Antibody mutations against a FeoA family protein from Halobacteria

The target, which may be a single domain of this protein: MGVTTSARRLSGVNAGQRVRIRTVPDDDVRAHLLRIGLLDGPVTCRSRISNGPVIVERNGTTVALGASVADRITVSSDAD

The starting antibody Fv, numbered sequentially along each chain: VH: EVKLLESGPGLVQPSQTLSLTCTVSGFSLTSYGVSWVRQPPGKGLEWIAAISRDGSTYYNSALKSRLSINRDTSKSQVFLKMNSLQTEDTAIYFCTRDTDNSPMDYWGPGTMVTVSS VL: DIQMTQSPPSLSASLGDKVTITCQASQDISIVVAWYQQKPGKAPRQLIRYASKPDLGTPSRFSGSGSGRDFSFSISNVASEDIASYYCLQQFDGRTFGAGTKLEIK

Backbone model:
């Protein structure tokens, strides 16, 4: 954890951007993302459809997150 | 059992440097971050600085030029330094465990710092 | 920086009343708001996170709501042990407390 700077909702991230997932309010979603390693470091937004799912990827693992879930997830920019 | 305990000088003079220590137990500093929050007498809470589990540091922008936070994970201690003290820095200083999913969930009892000539 | 405007600064309530405290953020912060209770002479205690999610052990008479910029915290059936100051905290970008609301029983 860290204090987030340049925070955004995941639903507002453009395709191609690298972000870190900071907060995941839904406990089941958070547990799933943790199990598959998407909370271990930056993820890349692979695609986003307006009012539709957001697809994120890290280390070859991809997940589609529904629009309402993505809207409640907070991310920060990752300047590696 | 999660515990945090602040220690510091109590009374300091203007222009001096404040040094505070937060000693934690019941959790690892490599697993949880720590924030410092202060409260002037009769006034509200003000977040001032944090150090995350990965060692990244964060500061209240209004105070950043005077602050330094670091830690010794092997001793379970977090350190706050504040330069150029003024009387307005008189406050109770709390350290608190801080995670994104449950910010500031455990608090120390606080330590009073009085800045007076 | 995100500002949190909390109102009112103080409240006087009778036992059994419902009271409501509000916080307004200077920008969209999703639901990333927590609410704290601070009894006199004590450290704050977290009651609510993510605007509406109570912590373990939070009495059911405490509730929160809101999204975006406008957030509310309510105490139903106010009891004498609820005499305290209450603070909102945004954690969306950095950390900012509201100025606080002091609850008294008349």
């Amino acid at each position: 954890m860290g204090v987030t700077t340049s925070a955004r909702r995941l639903s507002g991230v453009n395709a191609g951007q690298r972000v870190r997932i900071r907060t995941v309010p839904d406990d089941d979603v958070r547990a799933h993302l943790l199990r598959i390693g998407l909370l271990d470091g930056p993820v890349t937004c692979r695609s986003r459809i307006s009012n539709g799912p957001v697809i994120v990827e890290r280390n070859g693992t991809t997940v589609a997150l529904g629009a309402s879930v993505a809207d409640r997830i907070t991310v920060s920019s990752d300047a590696d | 059992e999660v515990k945090l305990l602040e220690s510091g000088p109590g009374l300091v003079q203007p222009s001096q440097t404040l040094s505070l220590t937060c000693t934690v137990s019941g959790f690892s500093l490599t697993s949880y971050g720590v924030s410092w929050v202060r409260q002037p007498p009769g006034k509200g809470l003000e977040w001032i600085a944090a150090i995350s589990r990965d060692g990244s540091t964060y500061y209240n922008s209004a105070l950043k030029s005077r602050l330094s936070i670091n830690r010794d994970t092997s001793k379970s201690q977090v350190f706050l330094k504040m330069n150029s003290l003024q009387t307005e820095d008189t406050a109770i200083y709390f350290c608190t465990r801080d995670t994104d999913n449950s910010p500031m969930d455990y608090w120390g009892p606080g330590t009073m710092v009085t800045v007076s000539s | 920086d995100i500002q949190m405007t909390q109102s009112p600064p103080s409240l006087s309530a009778s036992l059994g009343d419902k009271v409501t405290i509000t916080c307004q953020a200077s920008q969209d912060i999703s639901i990333v708001v927590a609410w704290y209770q601070q009894k006199p002479g004590k450290a704050p205690r977290q009651l609510i996170r993510y605007a509406s999610k109570p912590d373990l052990g939070t009495p059911s008479r405490f509730s929160g709501s809101g999204s975006g910029r406008d957030f509310s915290f309510s105490i139903s059936n106010v009891a004498s042990e609820d005499i305290a100051s209450y603070y909102c905290l945004q954690q969306f970008d950095g950390r900012t407390f509201g100025a606080g609301t002091k609850l008294e029983i008349k």

All structures and binding outcomes here are computer predictions, not measurements.

With the starting design as the reference, what is the effect of asparagine in place of both VH Ser52 and VL Ser30, and arginine in place of VL Asp93?

Prediction: Computed binding goes down sharply, and the mutant has no reliable pose. In the reference, Ser30 lies against target Arg9 and Asp93 against target Thr5 and Ala7, while Ser52 has no steady contact. Adding positive charge near target Arg8 and Arg9 may be costly.

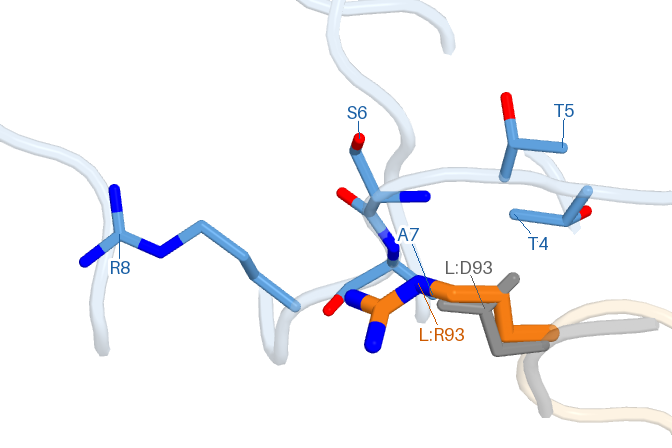
Arginine in place of VL Asp93, overlaid on the reference pose near target Thr5, Ala7 and Arg8, with the old side chain gray, the new one orange and the target blue. These views use one predicted model apiece and draw its polar contacts as dashes; a bond that most other predictions lack is treated as absent in the text.

What about isoleucine in place of VH Gly33, methionine in place of VL Ile31 and asparagine in place of VL Phe92?

Prediction: The mutant is predicted to bind worse. Ile33 reaches target Val3, and Met31 adds target Arg72 to the existing Pro25 contact. Asn92 hydrogen-bonds to target Ala7 but gives up the ring's packing on target Arg8 and Thr74, a loss that may outweigh the gains.

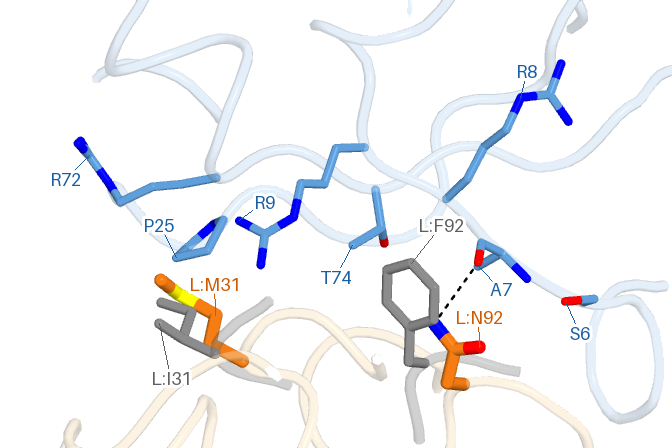
Asparagine in place of VL Phe92 and methionine in place of VL Ile31, with target Ala7, Arg8, Pro25, Arg72 and Thr74.

How does the antibody fare with aspartate in place of VH Tyr58, serine in place of VL Asp93 and methionine in place of VL Arg95?

Prediction: These mutations are expected to reduce affinity. Asp58 still meets target Val3, but Ser93 only grazes target Thr4 and Ala7, and Met95 loses a faint contact with target Met1. A looser hold on the target's N-terminal stretch is a plausible cause.

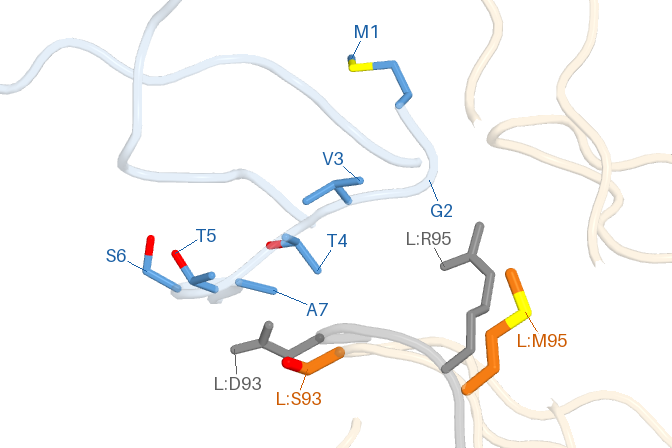
Serine in place of VL Asp93 and methionine in place of VL Arg95, beside target Met1 through Ala7.

What follows from leucine in place of VH Ser52, lysine in place of VH Tyr58 and tyrosine in place of VL Phe92?

Prediction: The combination is computed to be unfavorable. The pose shifts, and neither Leu52 nor Lys58 holds the target, so position 58 loses target Val3. VL Gln91 and Tyr92 gain backbone hydrogen bonds to target Arg22, but Tyr92 leaves target Arg8 and VL Ser30 leaves target Arg9.

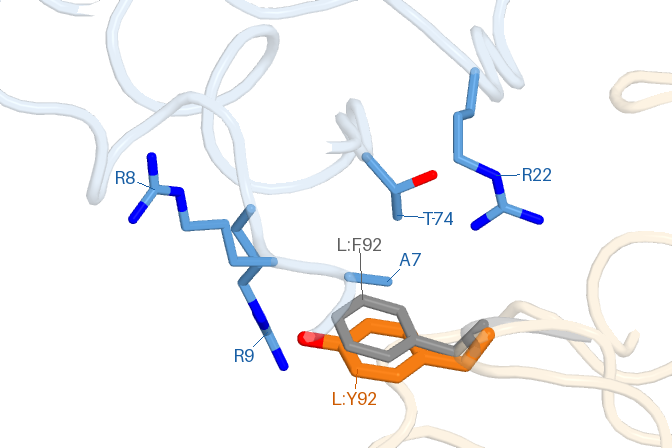
Tyrosine in place of VL Phe92, with target Ala7, Arg8, Arg22 and Thr74.

What does tryptophan in place of VL Ile31 do?

Prediction: It is predicted to diminish binding, and no dependable pose emerges. Ile31, in the first VL loop, rests on target Pro25. The much larger indole ring may not fit there.

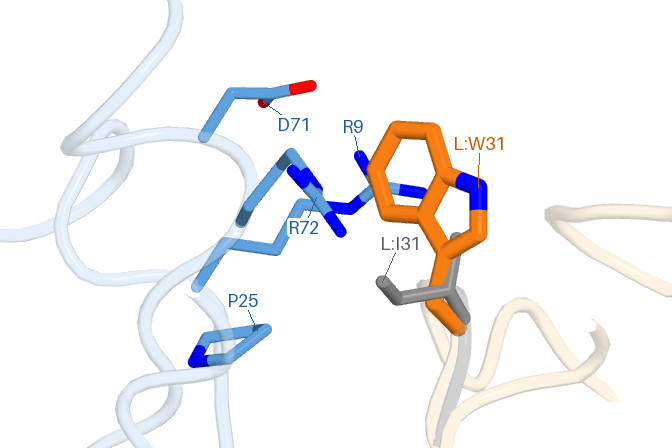
Tryptophan in place of VL Ile31, near target Arg9, Pro25, Asp71 and Arg72.

What happens with glutamine in place of VL Asp28 and tyrosine in place of VL Asp93?

Prediction: The pair is expected to reduce affinity greatly, leaving the pose uncertain. Neutral glutamine cannot reproduce Asp28's salt bridge with target Arg9, and tyrosine adds bulk where Asp93 meets target Thr5 and Ala7. Either could be responsible.

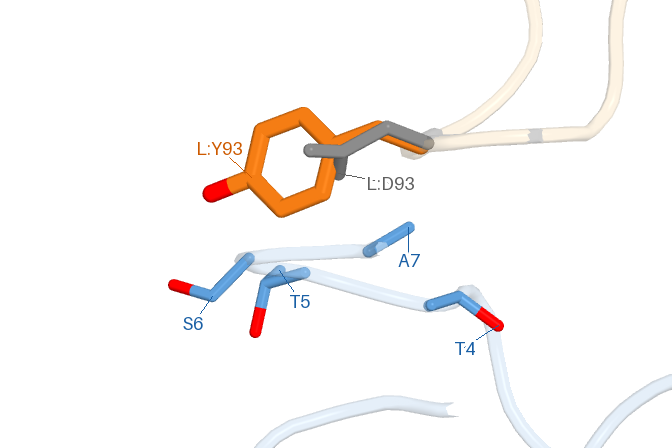
Tyrosine in place of VL Asp93, overlaid on the reference pose beside target Thr4 through Ala7.

What comes of arginine in place of VH Tyr58 and glutamine in place of VH Asn101?

Prediction: Computed binding goes up, and this mutant becomes the reference. The pose shifts, and Arg58 loses tyrosine's contact with target Val3. Gln101, in the third VH loop, keeps the packing on target Arg30 and adds a hydrogen bond to the backbone of target Val24. That bond may help, though the two mutations are not tested apart.

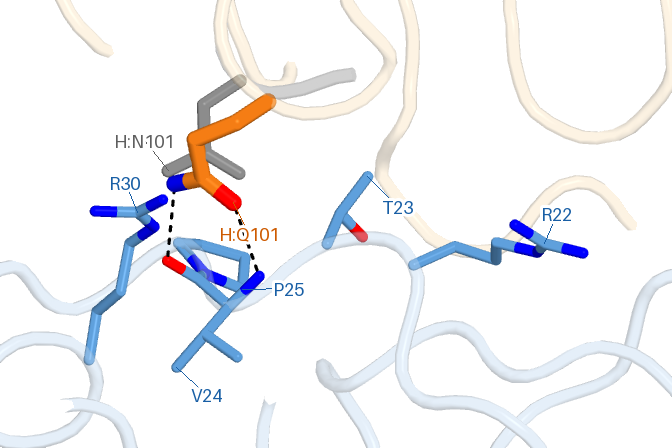
Glutamine in place of VH Asn101, with target Arg22, Val24, Pro25 and Arg30.

How do glutamate in place of VH Gln101 and tyrosine in place of VL Asp93 affect the complex?

Prediction: The mutant is predicted to bind far worse, with no trustworthy pose. In the reference, Gln101 and Asp93 hydrogen-bond to the backbone of target Val24 and Ala7, respectively. Glutamate might suit target Arg30, but it lacks glutamine's hydrogen-bond donor. Tyr93 could also be to blame.

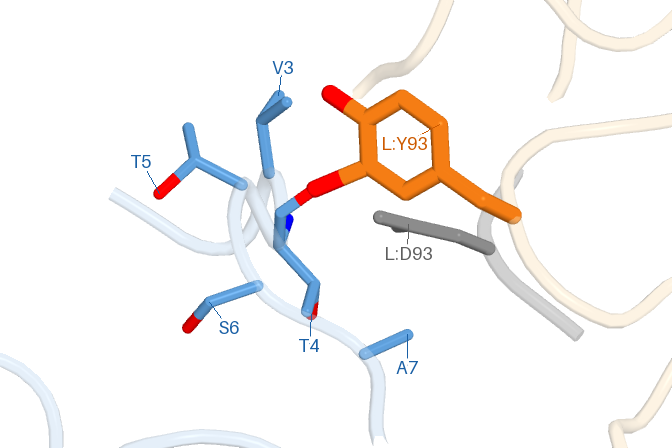
Tyrosine in place of VL Asp93, beside target Val3 through Ala7.

And tryptophan in place of VH Gln101?

Prediction: This is computed to be strongly unfavorable, and the pose is unresolved. A rigid, bulky ring probably cannot match the way a slender amide lies along target Arg30 while bonding to target Val24.

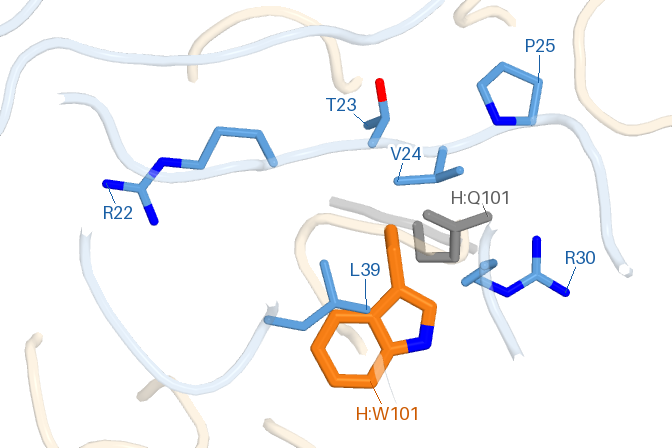
Tryptophan in place of VH Gln101, near target Val24, Arg30 and Leu39.

What is the result of glycine in place of VL Tyr50?

Prediction: Computed binding drops steeply, with no clear pose. Tyr50, in the second VL loop, covers target Pro25. Glycine removes that nonpolar surface and may also make the loop more flexible.

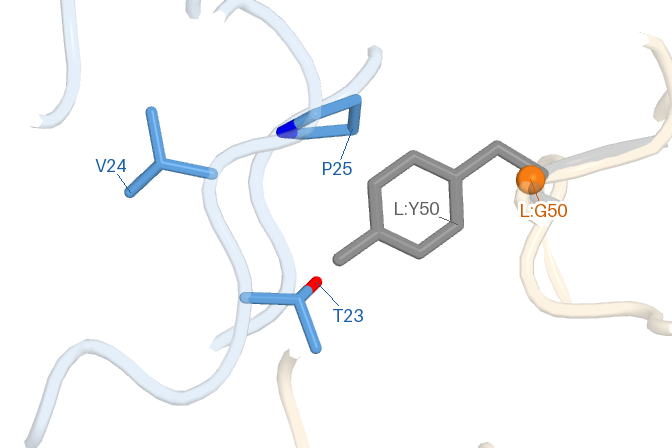
Glycine in place of VL Tyr50, overlaid on the reference pose beside target Thr23, Val24 and Pro25.

What about isoleucine in place of VH Tyr59, serine in place of VL Val32 and leucine in place of VL Tyr50?

Prediction: The set is expected to enhance affinity, and all three mutations pass into the new reference. Leu50 packs on target Thr23 as well as Pro25, suggesting that an aliphatic side chain can serve here. Ser32 only brushes target Thr74, and position 59 stays out of contact. Elsewhere, VH Ser52 gains target Met1, and VH Ser56 and Arg58 engage target Thr4, while VL Phe92 loses target Thr74 and VL Asp93 loses target Ala7. No one mutation can be credited.

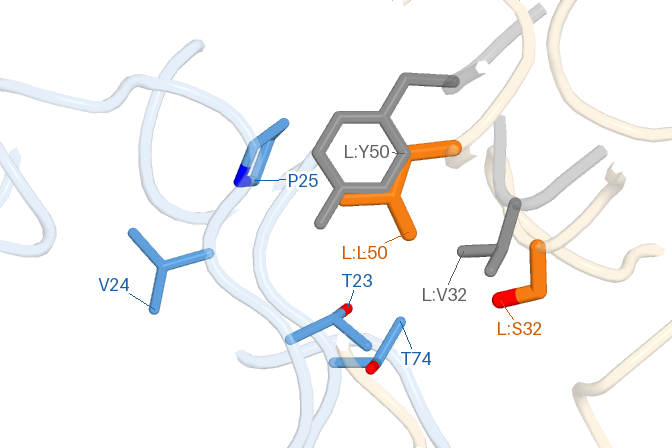
Leucine in place of VL Tyr50 and serine in place of VL Val32, with target Thr23, Pro25 and Thr74.

What follows from serine in place of VH Gln101, glutamine in place of VL Asp28 and aspartate in place of VL Leu50?

Prediction: Together they are predicted to diminish binding severely, and no credible pose remains. Serine may be too short to reach target Val24, Gln28 cannot form the salt bridge to target Arg9, and Asp50 puts charge where leucine covered target Thr23 and Pro25.

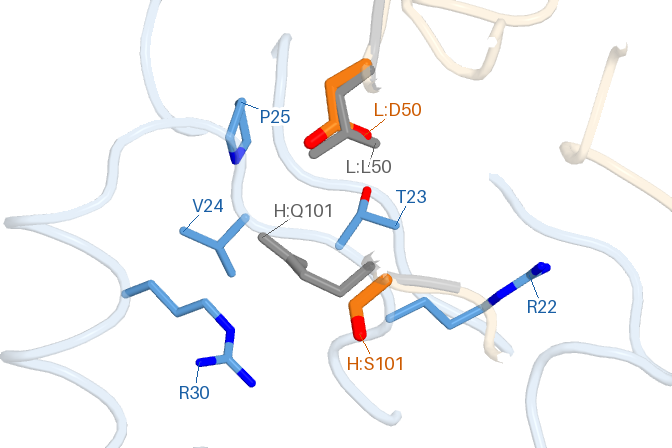
Serine in place of VH Gln101 and aspartate in place of VL Leu50, overlaid on the reference pose near target Thr23, Val24, Pro25 and Arg30.

What does threonine in place of VL Ser32 do?

Prediction: Computed binding is essentially unchanged, so the reference keeps serine. The extra methyl group turns a glancing contact with target Thr74 into packing, with no evident benefit.

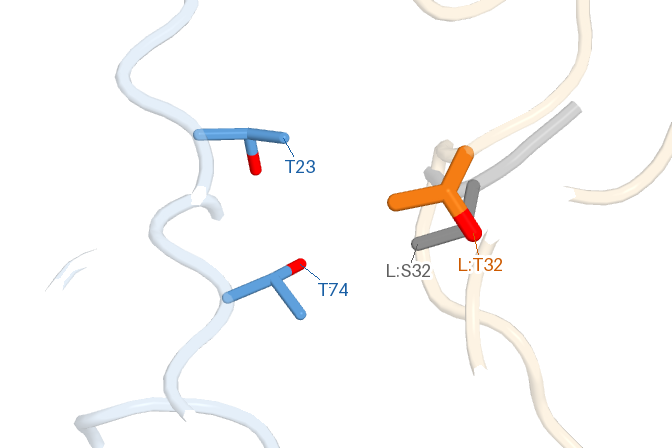
Threonine in place of VL Ser32, with target Thr23 and Thr74.

What happens with tyrosine in place of both VH Arg58 and VL Leu50, and asparagine in place of VH Gln101?

Prediction: Restoring these starting residues is computed to be unfavorable. Asn101 keeps both the target Val24 bond and the Arg30 contact, so that bond does not require glutamine. Tyr50 loses target Thr23, and Tyr58 trades target Thr4 for Val3. VH Ser56, Asp98 and Asp100 let go of target Thr4, Val3 and Gly2, respectively, which may cost more than VL Phe92 and Asp93 regain at target Thr74 and Ala7.

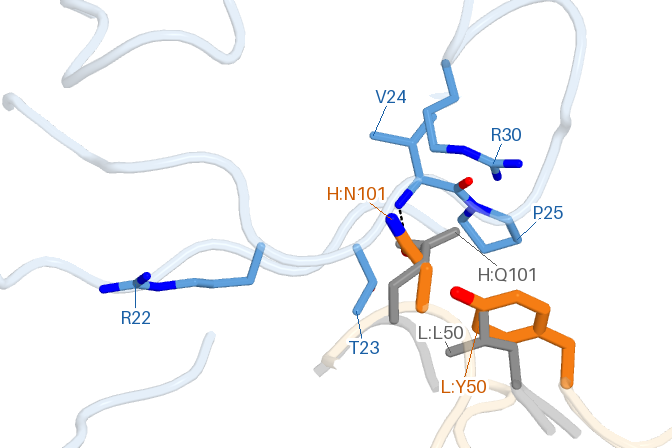
Asparagine in place of VH Gln101 and tyrosine in place of VL Leu50, with target Thr23, Val24, Pro25 and Arg30.

How does alanine in place of VH Gly33 fare?

Prediction: It is predicted to boost binding and joins the reference. Glycine, in the first VH loop, has no steady contact, whereas alanine's methyl group lightly touches target Val3. So faint a contact hardly explains the gain, and alanine may also steady the loop.

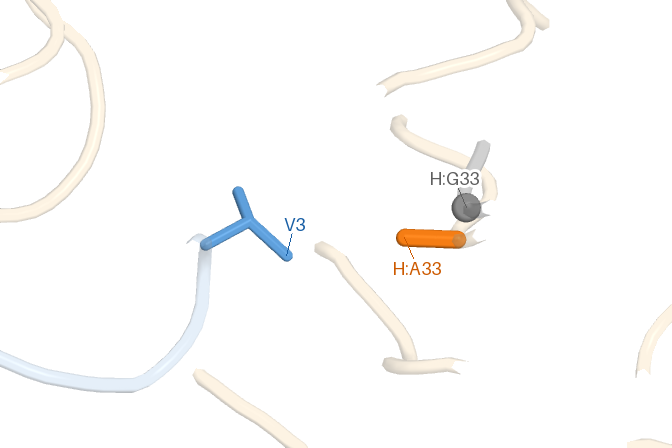
Alanine in place of VH Gly33, beside target Val3.

What comes of leucine in place of VH Ala33, arginine in place of VL Ser30 and proline in place of VL Phe92?

Prediction: The mutant is predicted to bind much worse and has no reliable pose. Leucine may crowd target Val3, and Arg30 of VL brings like charge toward target Arg9. Proline lacks both the ring that packs on target Ala7 and Arg8 and a backbone NH, which could disrupt Phe92's main-chain hydrogen bond with Ala7.

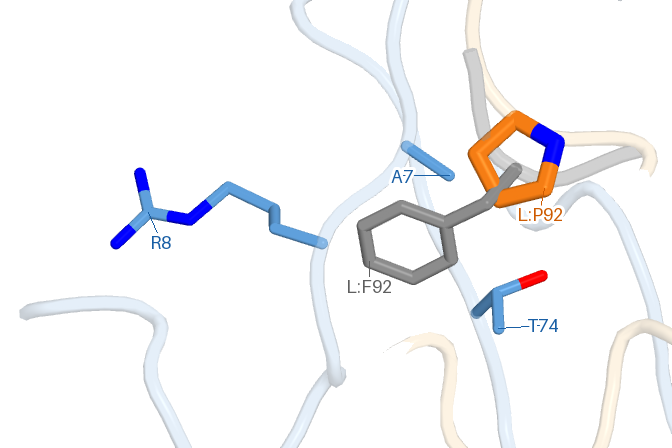
Proline in place of VL Phe92, overlaid on the reference pose near target Ala7, Arg8 and Thr74.

The best design overall carries VH Ala33, Arg58, Ile59 and Gln101 with VL Ser32 and Leu50. It is predicted to bind far better than the starting antibody, with moderate confidence in the modelled interface.

Its sequence: VH: EVKLLESGPGLVQPSQTLSLTCTVSGFSLTSYAVSWVRQPPGKGLEWIAAISRDGSTRINSALKSRLSINRDTSKSQVFLKMNSLQTEDTAIYFCTRDTDQSPMDYWGPGTMVTVSS VL: DIQMTQSPPSLSASLGDKVTITCQASQDISISVAWYQQKPGKAPRQLIRLASKPDLGTPSRFSGSGSGRDFSFSISNVASEDIASYYCLQQFDGRTFGAGTKLEIK

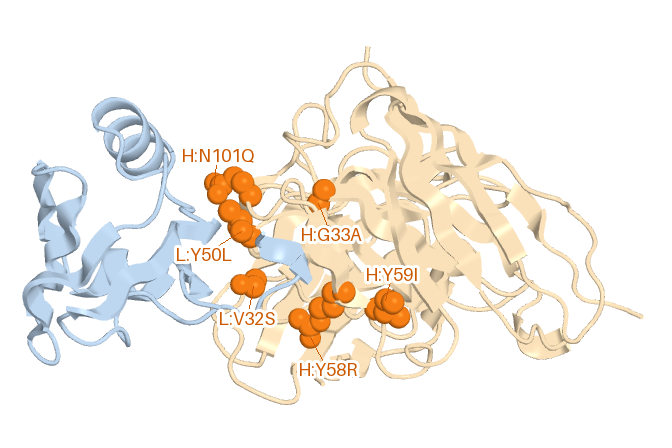
The whole final complex, with the target pale blue, the antibody pale orange and side chains that differ from the start as orange spheres.

The predictions favor a binder that holds both the target's N-terminal stretch and its surface from Arg22 to Arg30. Along the first, they favor a small alanine at VH 33 beside target Val3, VH Ser52 and Ser56 hydrogen-bonding to target Thr4, and VH Arg58 packing against it. VL Phe92 covers target Ala7 and Arg8, and VL Asp93 bonds to target Ser6. Along the second, they favor medium-sized nonpolar side chains, VL Ile31 and Leu50, on target Pro25, and an amide at VH 101 between target Val24 and Arg30. Opposite charges complete the modelled interface: VL Asp28 with target Arg9, VH Asp100 with target Arg22, and VL Lys53 with target Asp27.

The clearest mutations to avoid, each unfavorable by itself in the predictions, are tryptophan at VL 31 or VH 101 and glycine at VL 50. Replacing VL Asp28, Ser30, Phe92 or Asp93, or putting a large side chain at VH 33, also looks risky, though that evidence comes only from combined mutations.